Target, fumarase D from Enterobacterales: MYSKESDELYDEMCRVVGDMVFTLHDFGVESKQMVIADALRTALASNNPERSELLVKAMEAAAKVLDR

Starting binder, a nanobody (VHH): EVQLVESGGRLVRTGGSLRLSCAASGYASIHSVMGWFRQAPGKEREVVAAIVLFYGVTWYADSVKGRFTISRDNAKNTVYLQMNSLKPEDTAVYYCARLDGRVNIKYFGEAVDYWGQGTQVTVSS

This is the structural model for those sequences.
Amino acid sequence: MYSKESDELYDEMCRVVGDMVFTLHDFGVESKQMVIADALRTALASNNPERSELLVKAMEAAAKVLDR
Amino acid sequence: EVQLVESGGRLVRTGGSLRLSCAASGYASIHSVMGWFRQAPGKEREVVAAIVLFYGVTWYADSVKGRFTISRDNAKNTVYLQMNSLKPEDTAVYYCARLDGRVNIKYFGEAVDYWGQGTQVTVSS
């Protein structure tokens, strides 16, 4: 049985990582694994309540995956 | 229609602090970028800070890094520039800007979709 929430989370994680890669490129920063993870953690620290729960979970999960 | 309205510019002494505000109207996309530019007399307009609205990722010019902080109001379409340890060299008209697209930061000024009217910041010796 598929979990709708699990599929949505994975899709959002992919979107978040892709957006971050393009953002870092726009800002003249290398898109290395640890750089992306650091950027996500820094962004999360600002605690923006406009972010959906799904977006926050995706950012957290992506940072965790990339933090290796 | 998107409108950007800056406020907060005034005269301050060297070493002082100042907070600029930019109220934005209209719908923002997940890729919208807002920035603060400044233009000193006889100089070209330069980007000093930028923020990707939805992700909160920030960028700063080297000349202001560590002294200026760009941030967004958690509940509103308002972006701030907190300016600390101000120097006479920071004297300029400061402009709020918005881009609904993607571009390398060095070309950001050429790609801006919406400009504010500007607010004067003067830092006295």

The site on the target is largely helical. One stretch presents acidic E12, D19 and D26 alongside M20, F22, T23, L24 and F27, and nearby lie A43, a polar loop from S46 to R51, and L55 and M59. Numbering is sequential along each chain and follows no antibody scheme. All structures and binding effects here are model predictions, not experimental findings. Each trial edits the template, meaning the best design so far.

Trial 1. What does Y55F+V57D+N104L do to the starting binder?

Result: Predicted binding is reduced, and the template stays. In its CDR2, Y55 hydrogen-bonds to target D19 and V57 rests against target M20, T23 and F27, while N104 in CDR3 only grazes the site. The variant cannot be placed reliably. A carboxylate in a largely nonpolar patch is a plausible cause, but no edit is isolated.

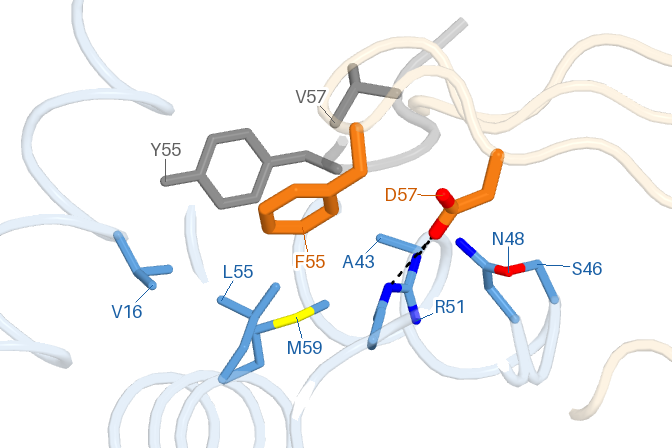
Y55F+V57D near target V16, A43, R51 and M59, with old side chains gray, new ones orange and target residues blue. Here and below, any dashes link polar atoms that lie close in one sampled model; the text follows the consensus of the predictions, so the two can differ.

Trial 2. How does I30L+Y55D fare?

Result: It is a predicted loss and is dropped. Binder I30, in CDR1, only brushes target D19, whereas Y55 packs against it as well as bonding to it. No dependable complex emerges. Aspartate would remove the ring and bring like charges together, making Y55D the likelier culprit.

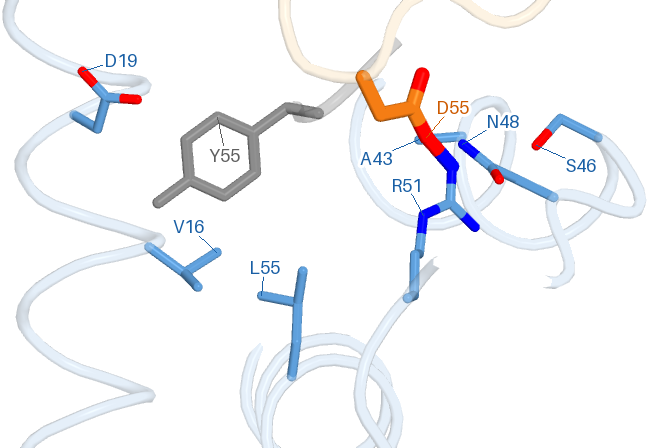
Y55D beside target V16, D19 and R51.

Trial 3. What follows from R102G+N104S in CDR3?

Result: The variant is predicted to bind more weakly and is set aside. Binder R102 lies against target F22 and T23, hydrogen-bonds to T23 and forms a salt bridge with D26. The new binding geometry is uncertain, but glycine can supply none of these side-chain contacts, and N104 has little to lose.

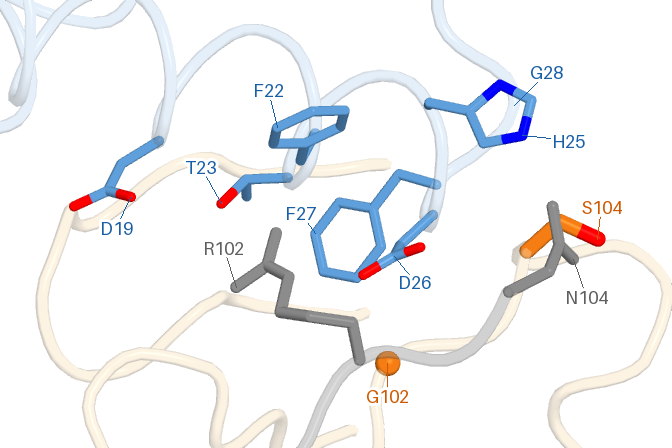
R102G+N104S near target F22, T23, H25 and D26.

Trial 4. How does A50Y+Y55R+I105K compare with the template?

Result: It is inferior by the score and is not kept. Binder A50 and I105 both touch target F27, and I105 also pairs backbone to backbone with target D26. With no trustworthy placement for the variant, crowding or charge beside F27 and loss of the binder's Y55 ring all remain possible causes.

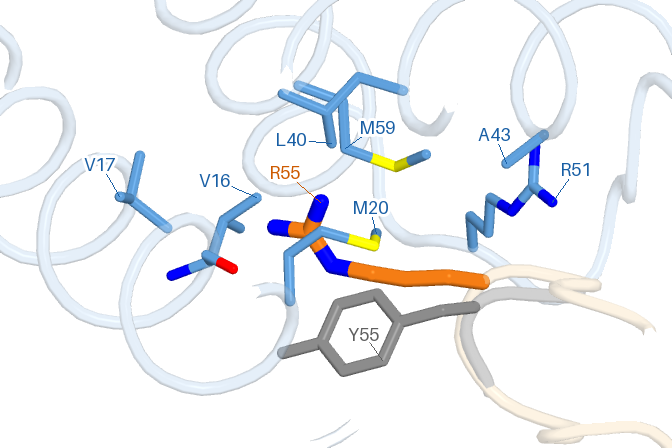
Y55R, overlaid on the template's pose, among target V16, M20, R51 and M59.

Trial 5. What is the effect of V52S in CDR2?

Result: Predicted binding is improved, and V52S enters the template. Valine packs against target T23 and F27, which serine only skims. Binder V33 gains contact with target F27, while framework N74 loses contact with target P49. A smaller residue may let its neighbors settle around the phenyl ring.

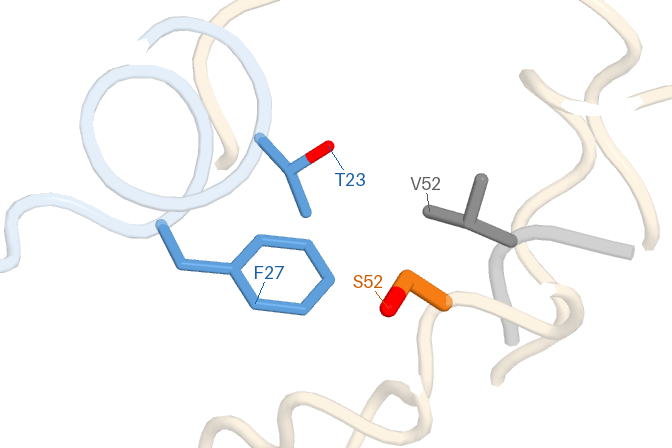
V52S next to target T23 and F27.

Trial 6. What happens with A28T+G56V+L99S?

Result: This is a predicted gain, and all three edits carry forward. None of the old residues contacts the target steadily. Now T28 in CDR1 hydrogen-bonds to target E50, V56 in CDR2 meets the methyl group of target A43, and binder R102 adds packing against target D26. S99 in CDR3 makes no steady contact, so the first two edits probably matter more.

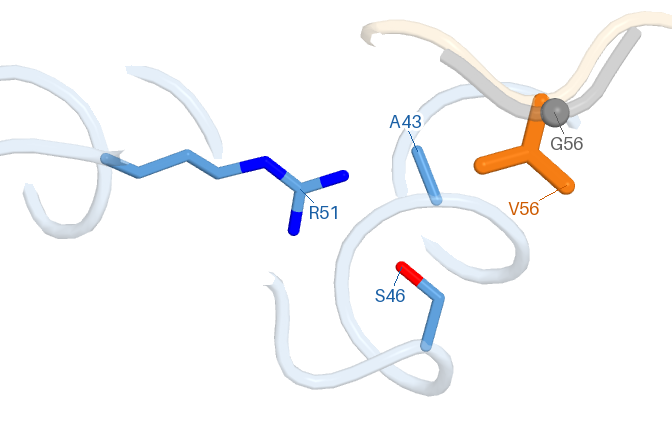
G56V near target A43, S46 and R51.

Trial 7. Where does I30R+D100N+V103A lead?

Result: The design is predicted to bind more tightly and becomes the template. Where isoleucine hardly reaches, binder R30 forms salt bridges with target E12 and D19. These plausibly outweigh the like charge of target R15, against which it also lies. In CDR3, position 100 still has no steady contact and 103 stays marginal. Binder F54 gains packing and R72 a salt bridge with target E50, while R102 loses its packing against target D26, so the credit may be shared.

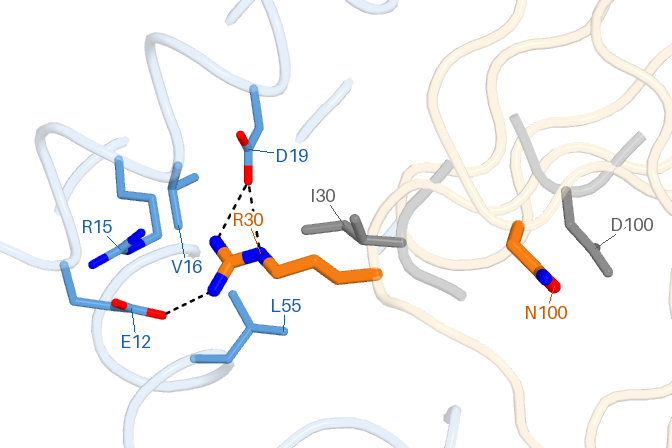
I30R+D100N with target E12, R15 and D19.

Trial 8. What does H31N+I51V+V56G do?

Result: Predicted binding falls, so the template stands. Binder N31 gains a hydrogen bond to target D19, and position 51 only grazes target F27 either way. Glycine at 56 gives up the packing against target A43, and binder A50 loses its hold on F27. The lost nonpolar contacts probably cost more than the new bond repays.

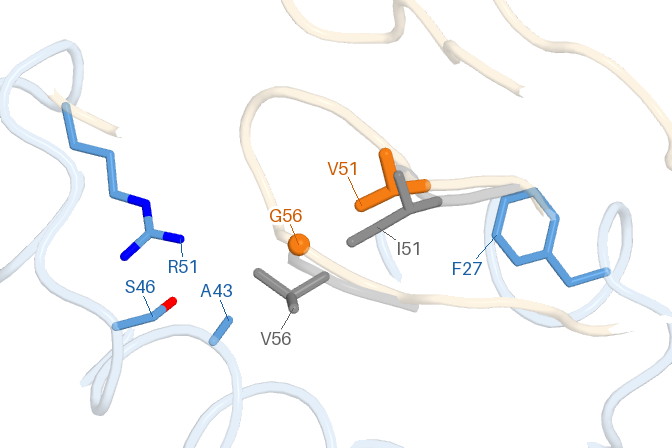
V56G+I51V with target F27, A43 and R51.

Trial 9. And H31N+T58I?

Result: This pair is superior by the score and joins the template. Binder position 31 remains in faint contact with target D19 and now brushes T23, while position 58 skims target F27 before and after. The contacts do not explain the gain. It does suggest that H31N is not the main problem in trial 8.

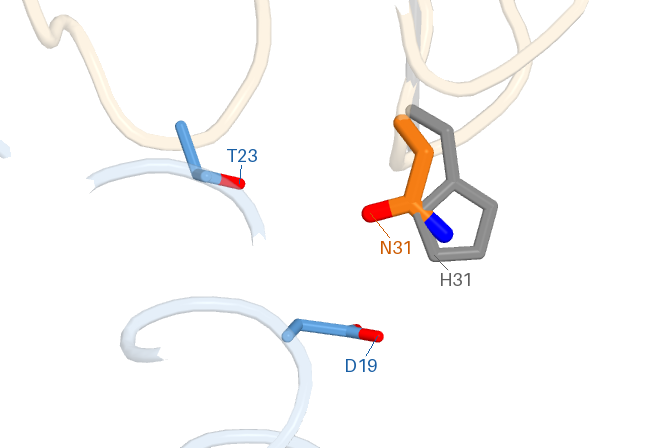
H31N near target D19 and T23.

Trial 10. How does the design respond to N31K+L53N?

Result: There is a large predicted loss, and neither edit is kept. Binder K31 has no steady contact, and position 53 loses its backbone hydrogen bond to target N48. Binder T28 also parts from target E50, and Y55 from target M59, despite new contacts from binder S52 and N74. Such scattered changes suggest that CDR1 and CDR2 shift.

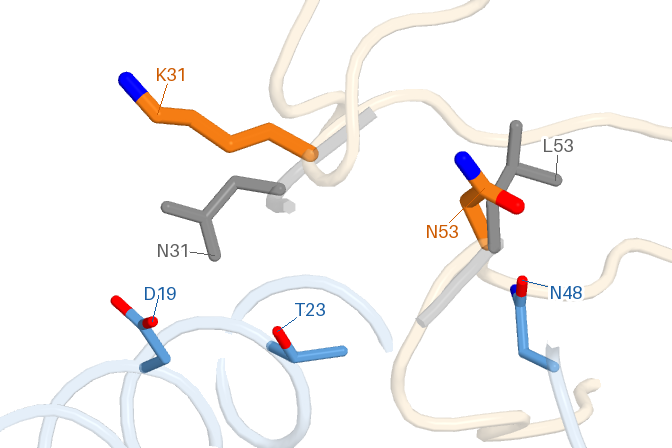
L53N+N31K with target D19, T23 and N48.

Trial 11. What comes of R30Q+V57A+I105E?

Result: Predicted binding is greatly reduced, and the template is retained. The variant has no reliable docked position, but each edit has a plausible cost. Glutamine cannot form the salt bridges of binder R30, alanine offers less surface to target T23, L24 and F27, and glutamate would put a negative charge by target D26 and F27.

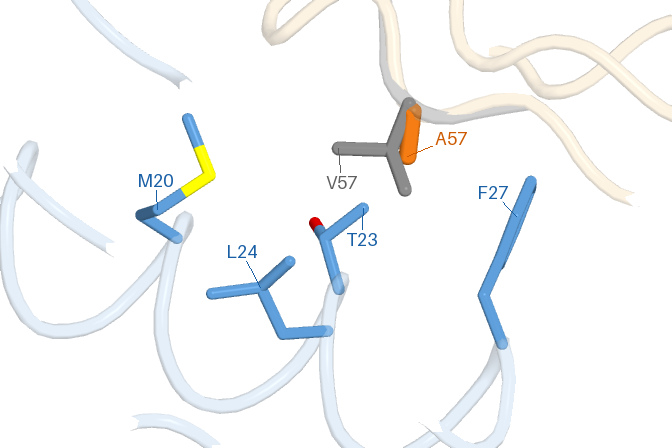
V57A, overlaid on the template's pose, with target M20, T23, L24 and F27.

Trial 12. How does T28Y+S52Y+N104R fare?

Result: It is far inferior by the score and is discarded. Binder Y28 adds a hydrogen bond to target N48, Y52 packs against target T23, D26 and F27 and bonds to D26, and position 104 moves from target D26 to H25. Binder N74 and R102 gain hydrogen bonds too. However, binder L53 loses its backbone bond to target N48, and F54 its packing against target E50. Bulk at 52 may displace CDR2, which would fit trial 5, though this edit is not isolated. New contacts alone do not make a better design.

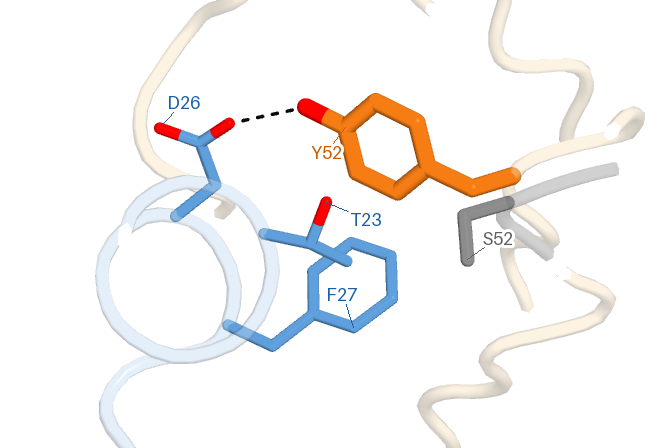
S52Y beside target T23, D26 and F27.

Trial 13. What is the effect of G101R in CDR3?

Result: Predicted binding is essentially unchanged, and the template keeps glycine. Neither residue touches the target steadily, so the added charge apparently finds no partner despite the acidic site.

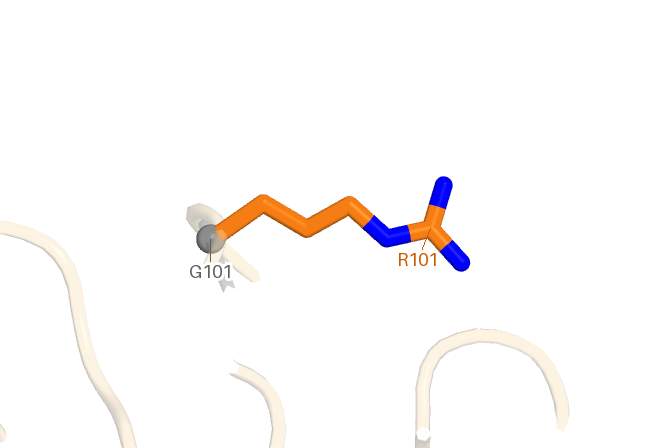
G101R, with no target residue close enough to draw.

Trial 14. What does V57Y do?

Result: The variant is predicted to bind far more weakly, so valine stays. Tyrosine keeps contact with target L24 and F27 and reaches V29 and A39, but loses T23. This single edit suggests that compact, branched valine fits where a long ring does not. The losses involving V57D and V57A are also consistent with a need for valine's size and nonpolar character.

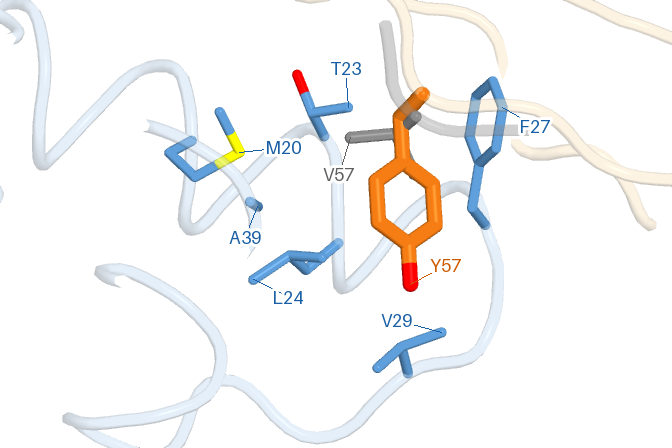
V57Y among target T23, L24, F27, V29 and A39.

Trial 15. What about G109D in CDR3?

Result: It is about level by the score and is not adopted. Neither glycine nor aspartate makes steady target contact here, which probably explains the tolerance.

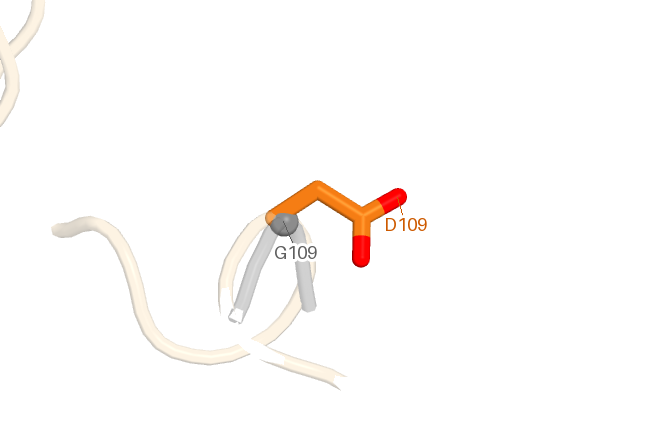
G109D, with no target residue within drawing range.

Trial 16. How does Y55W+N104S compare?

Result: Predicted binding is about the same, and the template stays. Tryptophan loses the hydrogen bond to target D19 but still packs against D19, M20 and M59, adding V16 and T23. Binder position 104 keeps its contact with target D26. Elsewhere, binder S52 gains packing, while R30, L53 and N74 lose interactions. Broader ring contact may offset these losses, and the tyrosine hydroxyl appears dispensable.

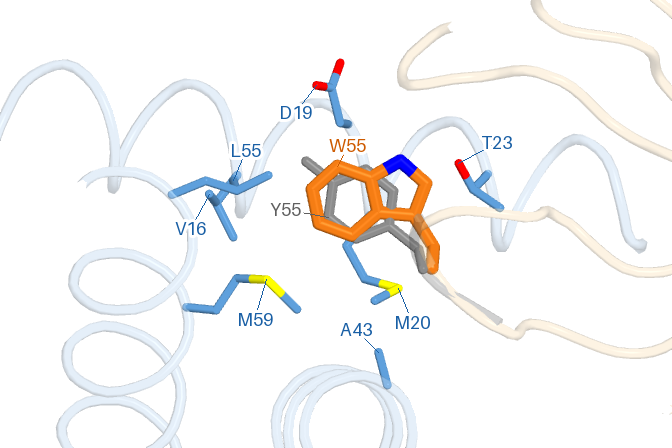
Y55W among target V16, D19, M20, T23 and M59.

The best design is the one from trial 9. It carries A28T+I30R+H31N+V52S+G56V+T58I+L99S+D100N+V103A and is predicted to bind far more tightly than the starting binder.

Final sequence: EVQLVESGGRLVRTGGSLRLSCAASGYTSRNSVMGWFRQAPGKEREVVAAISLFYVVIWYADSVKGRFTISRDNAKNTVYLQMNSLKPEDTAVYYCARSNGRANIKYFGEAVDYWGQGTQVTVSS

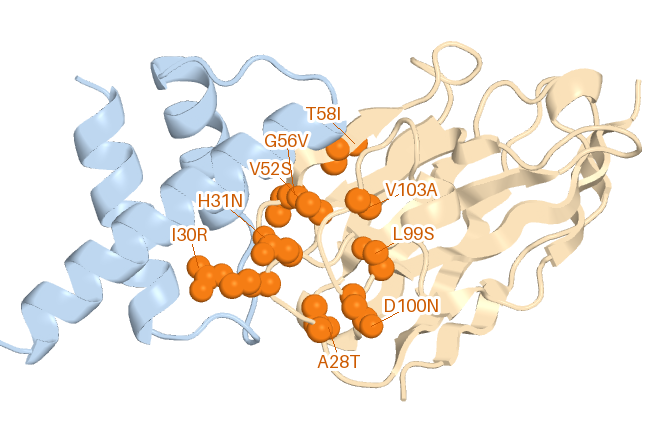
The final complex, with the target pale blue, the binder pale orange and side chains that differ from the start as orange spheres.

The predictions favor a nonpolar surround for target F27, built from binder V33, A50, V57, W59 and I105, with a small residue at 52. They favor tyrosine or tryptophan at binder 55, against target D19, M20 and M59, and valine at 56, against target A43. Around this core, the preferred design matches the target's acids: binder R30 with E12 and D19, binder R102 with D26, and binder T28 and R72 with E50. It also keeps backbone hydrogen bonds between binder L53 and F54 and the target's loop, and between binder I105 and target D26.

The clearest thing to avoid is tyrosine at binder 57. On the weaker evidence of combined edits, the predictions also disfavor charge at 55, 57 or 105, bulk at 52, and trimming the side chains at 56, 57 or 102. Adding charge at 101 or 109, where it meets no target partner, brings no predicted benefit.